The target was a GAF domain-containing protein from Streptosporangiaceae: MASDAPSVLENILTGMADLAGVDGAALMLLDGQDRLRAIGATDDDGVLLESAQESVGDGPAIESAASGGLVAIPDLHAARPVGFPNVAVHAPPVRAVLSVPLIEDRELIGVLDFYARDGRVWDRTEAEAGARLGELMVIVLQVLAEIRTDRAPSGQL

The starting design was a 68-residue minibinder: DKLQEIVEMLFKETIDNGYYRRLEKLVKFARKVAKEDPEFYEFVRRFAKRVNNDVAKYLFRKYIEPLR

This is the structural model for those sequences.
Amino acid sequence: MASDAPSVLENILTGMADLAGVDGAALMLLDGQDRLRAIGATDDDGVLLESAQESVGDGPAIESAASGGLVAIPDLHAARPVGFPNVAVHAPPVRAVLSVPLIEDRELIGVLDFYARDGRVWDRTEAEAGARLGELMVIVLQVLAEIRTDRAPSGQL
Amino acid sequence: DKLQEIVEMLFKETIDNGYYRRLEKLVKFARKVAKEDPEFYEFVRRFAKRVNNDVAKYLFRKYIEPLR
């Protein structure tokens, strides 16, 4: 029963992927050493995508974090500079990626990746929708952090 | 719709737990969407009518009601 129930974060990522009209979503957060850490994903392909970027130290999420801007990749498998074939080999089904920087009070805290298993040219409307979902994700993360703080030491009320 | 589901869950969590700073950020986010989406505006308006929390009522009055 419990192992069959997705986490709150997984449910939210799934809902955001649906809203963005993509095949999945995945989350990376900065650690105390400014390294992006894979946190969660809607499915195994998202896990592969994020762990590949973490391990290689390259990819659309890494570039998004560095620039503070959206990074829109129509096909991850394309040759450089368009794609990231060094990342793509570790997440073969992943093609299109939209990386959205997560910014709280002017500070980067992570990156939200949307991905599709087919190539896609990201238009302005899709990029704007992704950015708005990134704003919502920041609020989600803040609320989840508040809940965690209140439950230690288990006295919520 | 999935957006409404996510936002409603966040409204309930922030109100029920008293996370009023986060609720204010959420209401401002909802205002931005409601400006562009009449169905979402109606969702927020209906939620605001059901809410029993005085801080939430104040925030909805401040940020959402002026859109009308």

The site was mostly helical, with hydrophobic target residues such as I12, L19, L136, I139, V140 and V143 lying among charged ones such as D105, R132, E135, E146 and D150. The binder met it with helix 1, helix 2 and the loop between them. All structures and outcomes here were computed, and none was measured. Each round made replacements in the binder and was compared with the reference, the best design so far.

Round 1 tried M9V+K25L. M9, in helix 1, had touched target I12, and K25, in helix 2, had formed a salt bridge with target D105. The pair was far inferior by the score. V9 had no steady contact, while L25 lay against target I139. That hydrophobic contact apparently did not repay the losses, though the blame could not be divided.

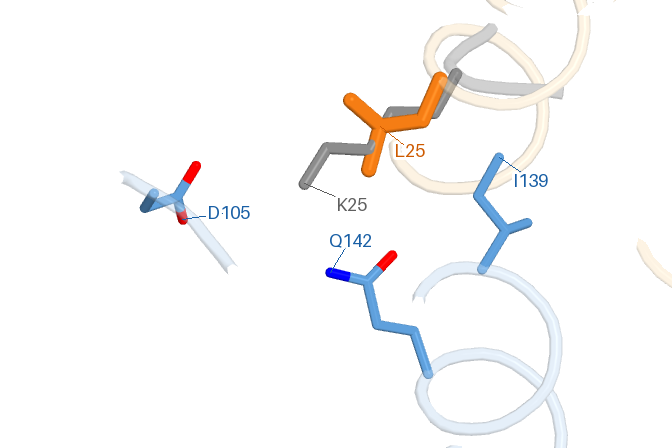
K25L beside target D105, I139 and Q142, with the old side chain gray, the new one orange and target residues blue. Dashes in these pictures mark polar contacts in a single prediction; some don't hold up in repeat predictions, and the text doesn't count them.

Round 2 made Y19T+F29D. The loop residue Y19 had rested on target E146, I147 and D150, hydrogen-bonding to D150, while F29 in helix 2 had covered target R132, E135, L136 and I139. The predicted effect was strongly negative, and the binder could not be placed reliably. Removing both rings and bringing a carboxylate to a partly hydrophobic patch probably spoiled the fit.

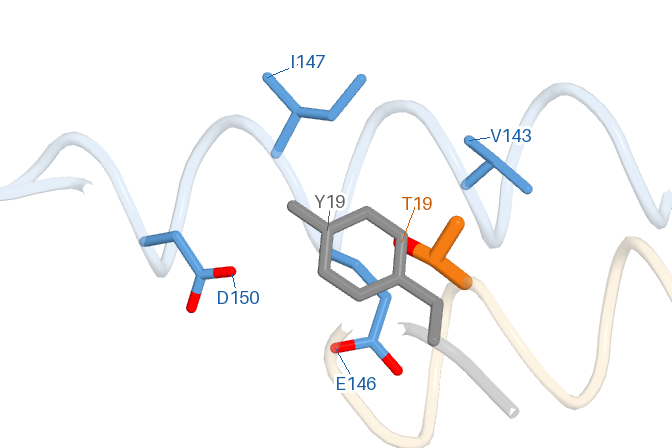
Y19T, laid onto the earlier design's pose, with target V143, E146, I147 and D150.

Round 3 tested D16E at a helix 1 position with no steady target contact. It was predicted to be harmless but no real help, so the reference stayed. E16 also found no partner, which likely explained the indifference, although binder E13 now touched target I147.

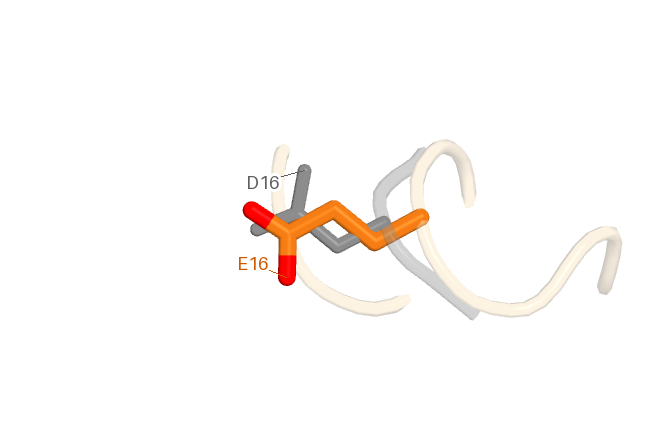
D16E, with no target residue close enough to be drawn.

Round 4 combined R22A+F29L in helix 2. R22 had touched target Q142 and formed a salt bridge with target E146, and F29 had covered the patch around target L136. The calculation strongly disfavored the pair. No dependable pose emerged, perhaps because both side chains had shrunk together.

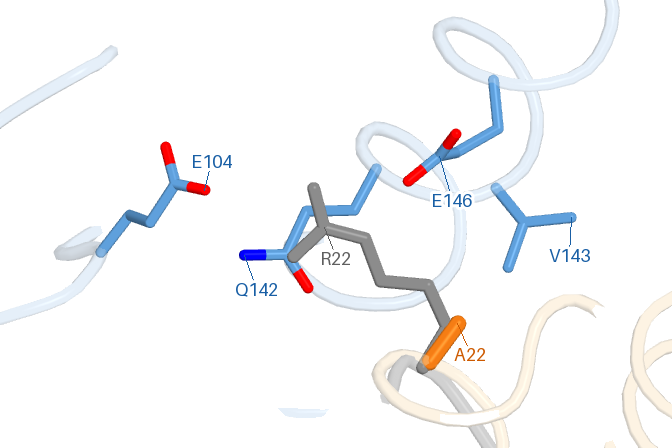
R22A, laid onto the earlier design's pose, with target E104, Q142, V143 and E146.

In round 5, M9E replaced the methionine lying against target I12. This was computed to be very unfavorable. E9 held no steady contact, just as V9 had held none, suggesting that reaching this isoleucine took a side chain both long and nonpolar.

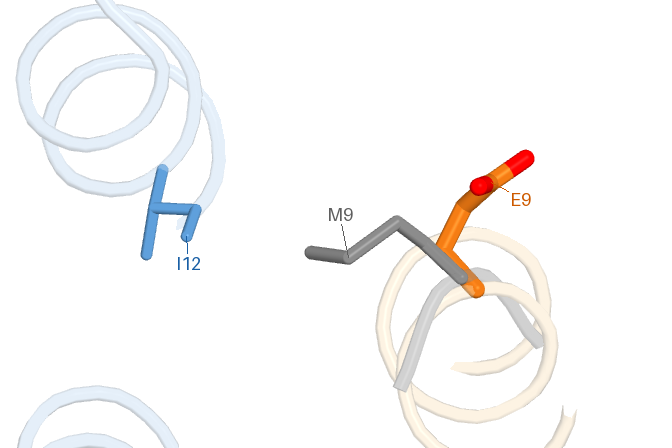
M9E beside target I12.

Round 6 made L3Q early in helix 1, where the leucine had touched target L19. The variant was inferior by the score. Q3 still met that residue, and binder E13 picked up target I147, but a polar amide was probably a poorer neighbor for a leucine.

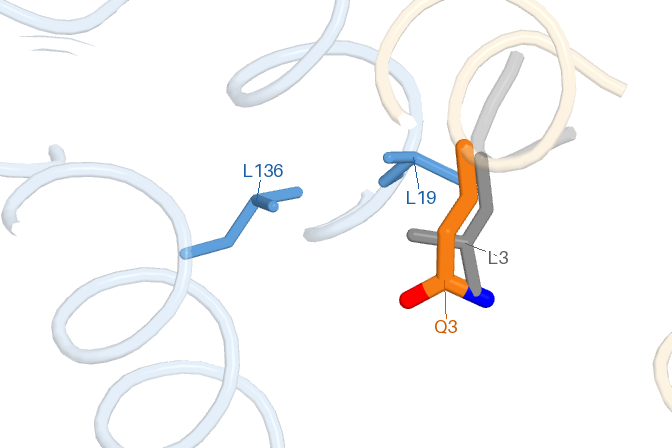
L3Q with target L19 and L136.

Round 7 tried L10K in helix 1, where L10 had sat against target V140 and V143. It was predicted to be very harmful, and the binder's placement became uncertain. Burying a charge against valines, with nothing to make up for the lost water, was the likely cost.

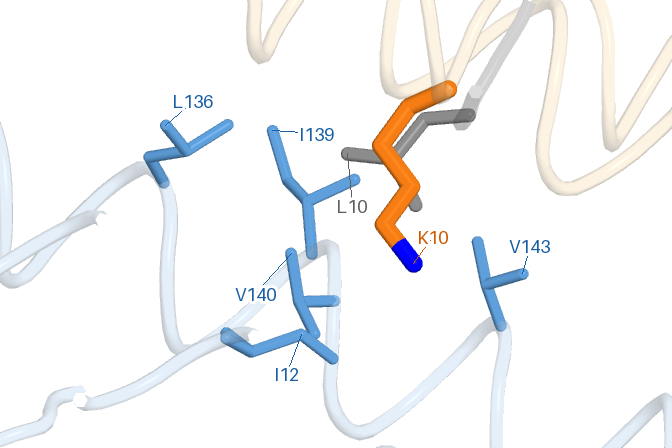
L10K among target I12, L136, I139, V140 and V143.

Round 8 introduced F29Y+R50G. F29 had lain across target R132, E135, L136 and I139, whereas R50, in helix 3, had no lasting target contact. The predicted effect was positive, and this design became the reference. Y29 kept the ring's contacts and added a hydrogen bond to the backbone of target R132, while G50 stayed out of contact. The new bond was a plausible cause, but neither replacement was tested alone.

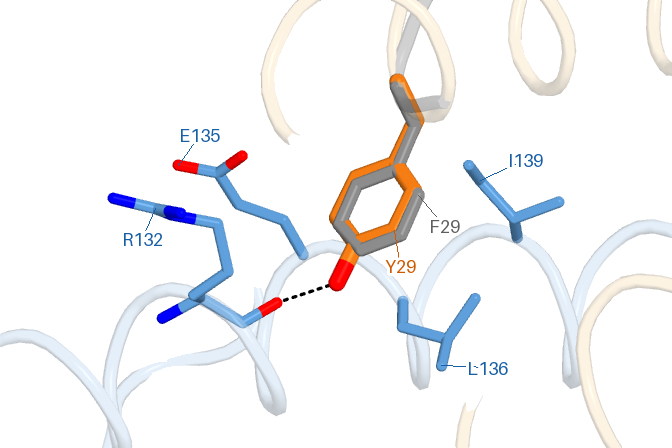
F29Y with target R132, E135, L136 and I139.

Round 9 applied L3P+Y29Q, changing the leucine on target L19 and the tyrosine bonded to target R132. The result was far inferior by the score, with no trustworthy pose. Glutamine lacked the ring's broad face, and proline may have altered the start of helix 1, so either could have contributed.

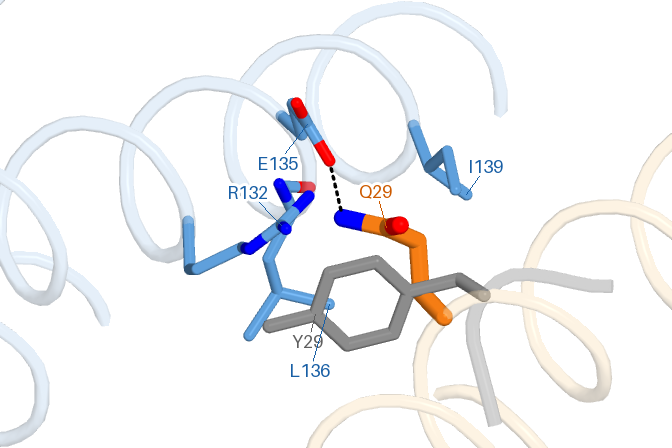
Y29Q with target R132, E135, L136 and I139.

In round 10, L10A shortened the side chain that had met target V140 and V143. The calculation strongly disfavored it. A10 made no steady contact, although binder I6, V7 and T14 gained contacts with target G15, L136 and V143, respectively. The helix may have resettled without filling the space left by leucine.

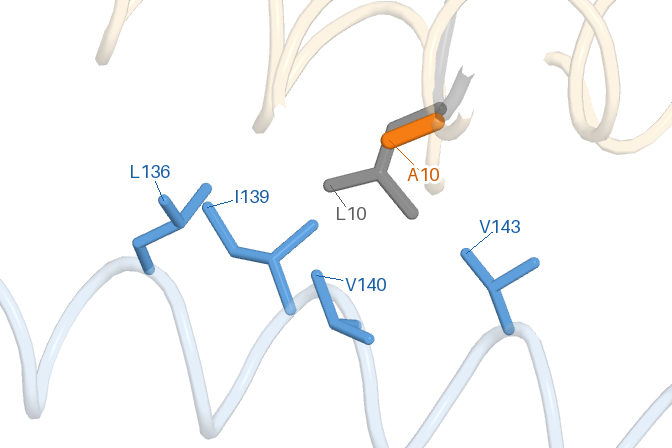
L10A with target L136, I139, V140 and V143.

Round 11 tested L10I, putting an isomer of leucine against the same target valines. The predicted effect was strongly negative. I10 kept target V140 but lost V143. Binder V7 and T14 reached target L136 and V143, and binder R22 hydrogen-bonded to target Q142. Hydrophobicity alone seemed insufficient, since isoleucine branches nearer the backbone and presents a different shape.

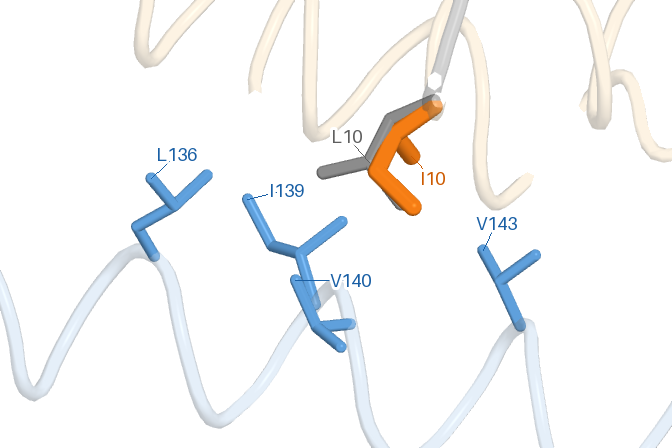
L10I with target L136, I139, V140 and V143.

Round 12 made L3F+R22F. L3 had touched target L19, and R22 had engaged target Q142 and E146. The pair was computed to be very unfavorable and could not be positioned with confidence. The rigid rings may have crowded their neighbors, but there were no contacts to confirm this.

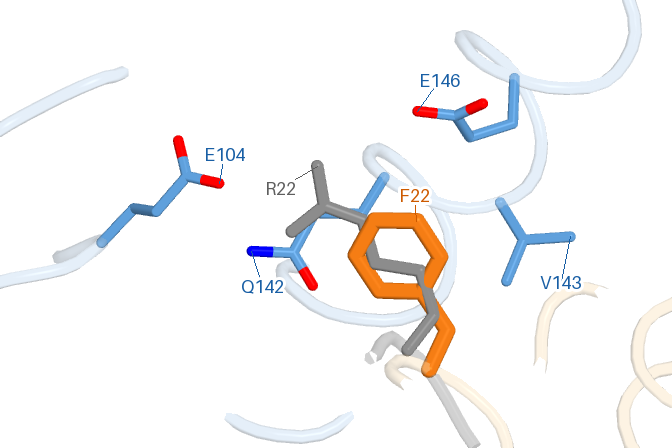
R22F with target E104, Q142, V143 and E146.

Round 13 tried R22Q, replacing the arginine that had leaned on target Q142 and paired with target E146. The calculation favored it, and it was carried into the reference. Q22 lay against target Q142, V143 and E146, and binder K25 gained a contact with target I139. The salt bridge thus appeared dispensable, perhaps because a shorter, neutral side chain let helix 2 settle more closely.

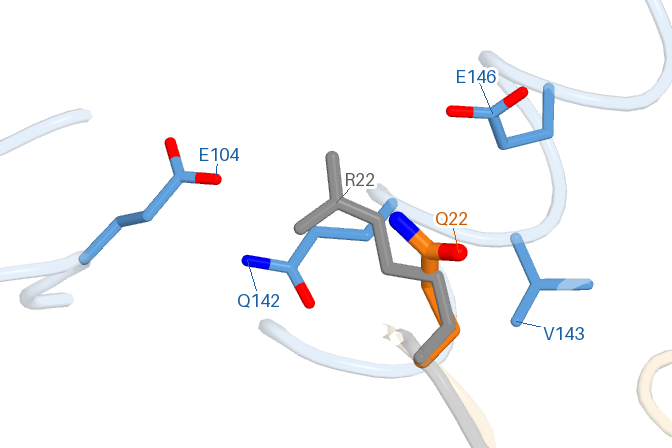
R22Q with target E104, Q142, V143 and E146.

Round 14 combined K2A+Y29L. K2, in helix 1, had touched target L19, and Y29 had covered its patch while bonding to the backbone of target R132. This was predicted to be very harmful. A2 touched target G15 and L19, L29 kept the tyrosine's neighbors without the hydrogen bond, and binder V33 reached target R132. Losing the ring and its bond was a likely cause, though K2A could not be cleared.

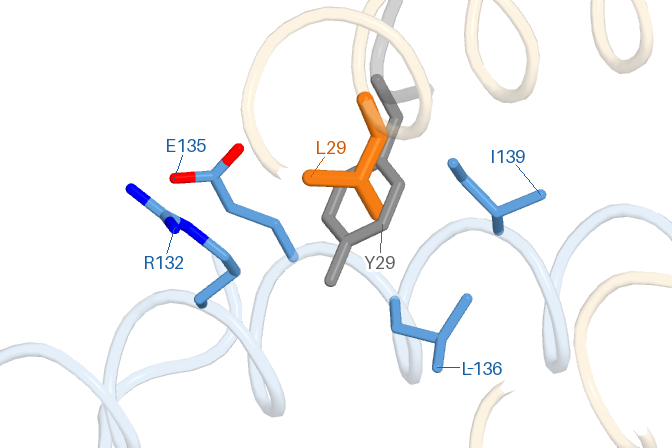
Y29L with target R132, E135, L136 and I139.

In round 15, Y19K replaced the loop tyrosine that had rested on target E146, I147 and D150. The variant was far inferior by the score. K19 formed salt bridges with target E146 and D150 but lost I147. Charge pairs near water often yield little, and these probably could not replace the ring's packing.

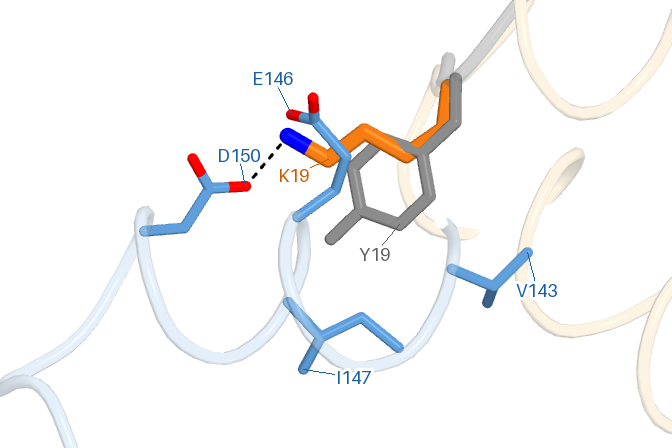
Y19K with target V143, E146, I147 and D150.

Round 16 made L10P at the leucine facing target V140 and V143. It was computed to be highly unfavorable, and no reliable pose was found. Proline lacks the backbone hydrogen that a helix needs, so it probably distorted helix 1 besides removing the leucine's contacts.

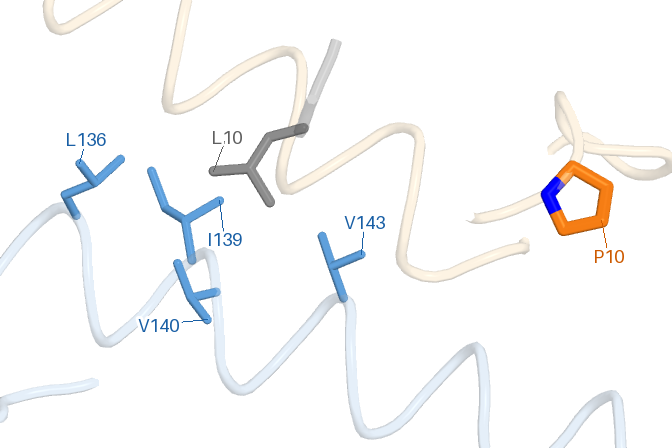
L10P, laid onto the earlier design's pose, with target L136, I139, V140 and V143.

Round 17 tested E13A in helix 1, where the glutamate had only grazed target V143 and I147. The replacement was predicted to be helpful and joined the reference. A13 just brushed target V143, while binder Y19 gained a hydrogen bond to the backbone of target E146. Alanine suits helices, and removing a charge near hydrophobic residues may also have helped the loop settle.

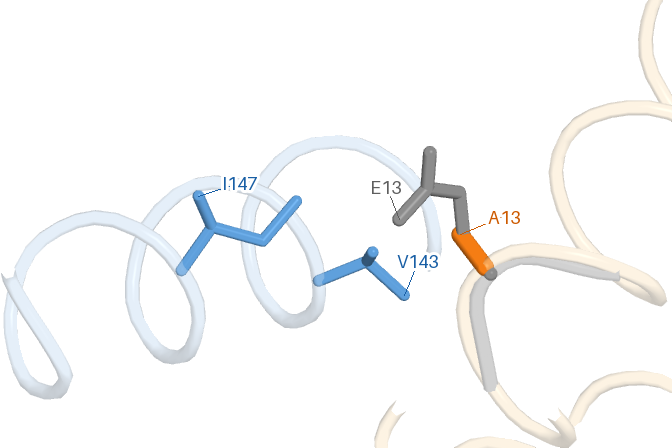
E13A with target V143 and I147.

Round 18 tried I6G, removing a helix 1 side chain that had lain against target G15 and L136. The predicted effect was strongly negative. G6 only skimmed target N11 and I12. Binder M9 lost target I12, binder Q22 lost target Q142, and binder K25 lost its salt bridge to target D105. Such widespread losses suggested that I6 had helped to position both helices.

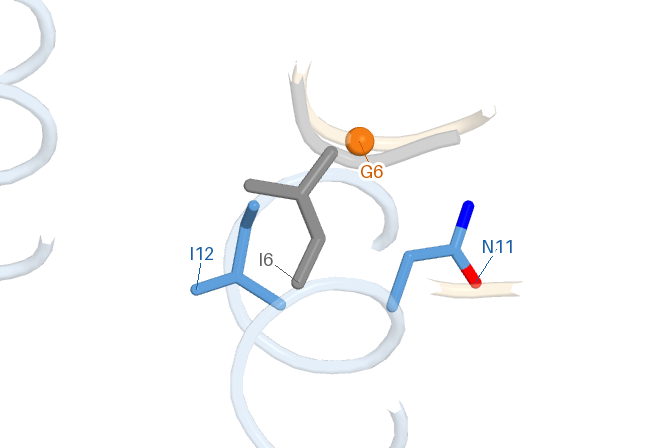
I6G, with the old binder laid onto the new pose, beside target N11 and I12.

The best design overall came from round 17 and carried E13A+R22Q+F29Y+R50G. It was far superior to the start by the score, and its interface was predicted with confidence.

Its sequence was: DKLQEIVEMLFKATIDNGYYRQLEKLVKYARKVAKEDPEFYEFVRRFAKGVNNDVAKYLFRKYIEPLR

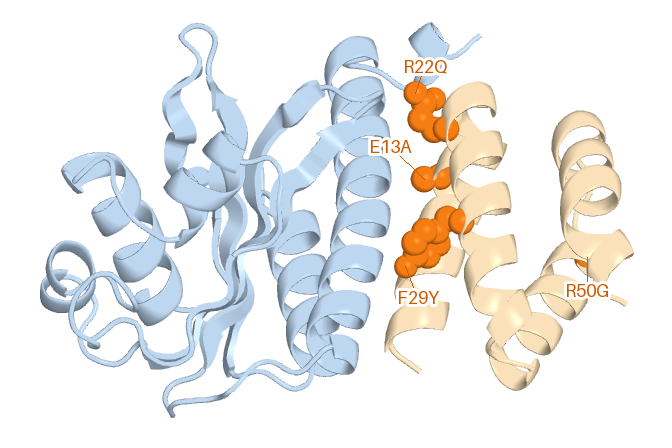
The whole final complex, with the target pale blue, the binder pale orange and the side chains that differ from the start as orange spheres.

Taken together, the predictions favored a well-fitted hydrophobic face on binder helix 1: L3 against target L19, I6 against target G15 and L136, M9 against target I12, and L10 against target V140 and V143. Shape seemed to matter especially at position 10, where even isoleucine was disfavored. Nearby, at position 13, small and neutral alanine was preferred to glutamate.

Beyond that helix, the calculation favored tyrosine at binder positions 19 and 29, where a ring could both pack and hydrogen-bond, although Y29 arrived together with G50. It preferred neutral glutamine to arginine at position 22, beside target Q142 and V143. Binder L26 on target I139 and the salt bridges from binder K25 and K32 to target D105 and E135 persisted, but were never tested alone. The changes to avoid, by these predictions, were polar or charged groups on the hydrophobic face, smaller side chains or proline within it, and giving up either tyrosine ring, even for new salt bridges at position 19.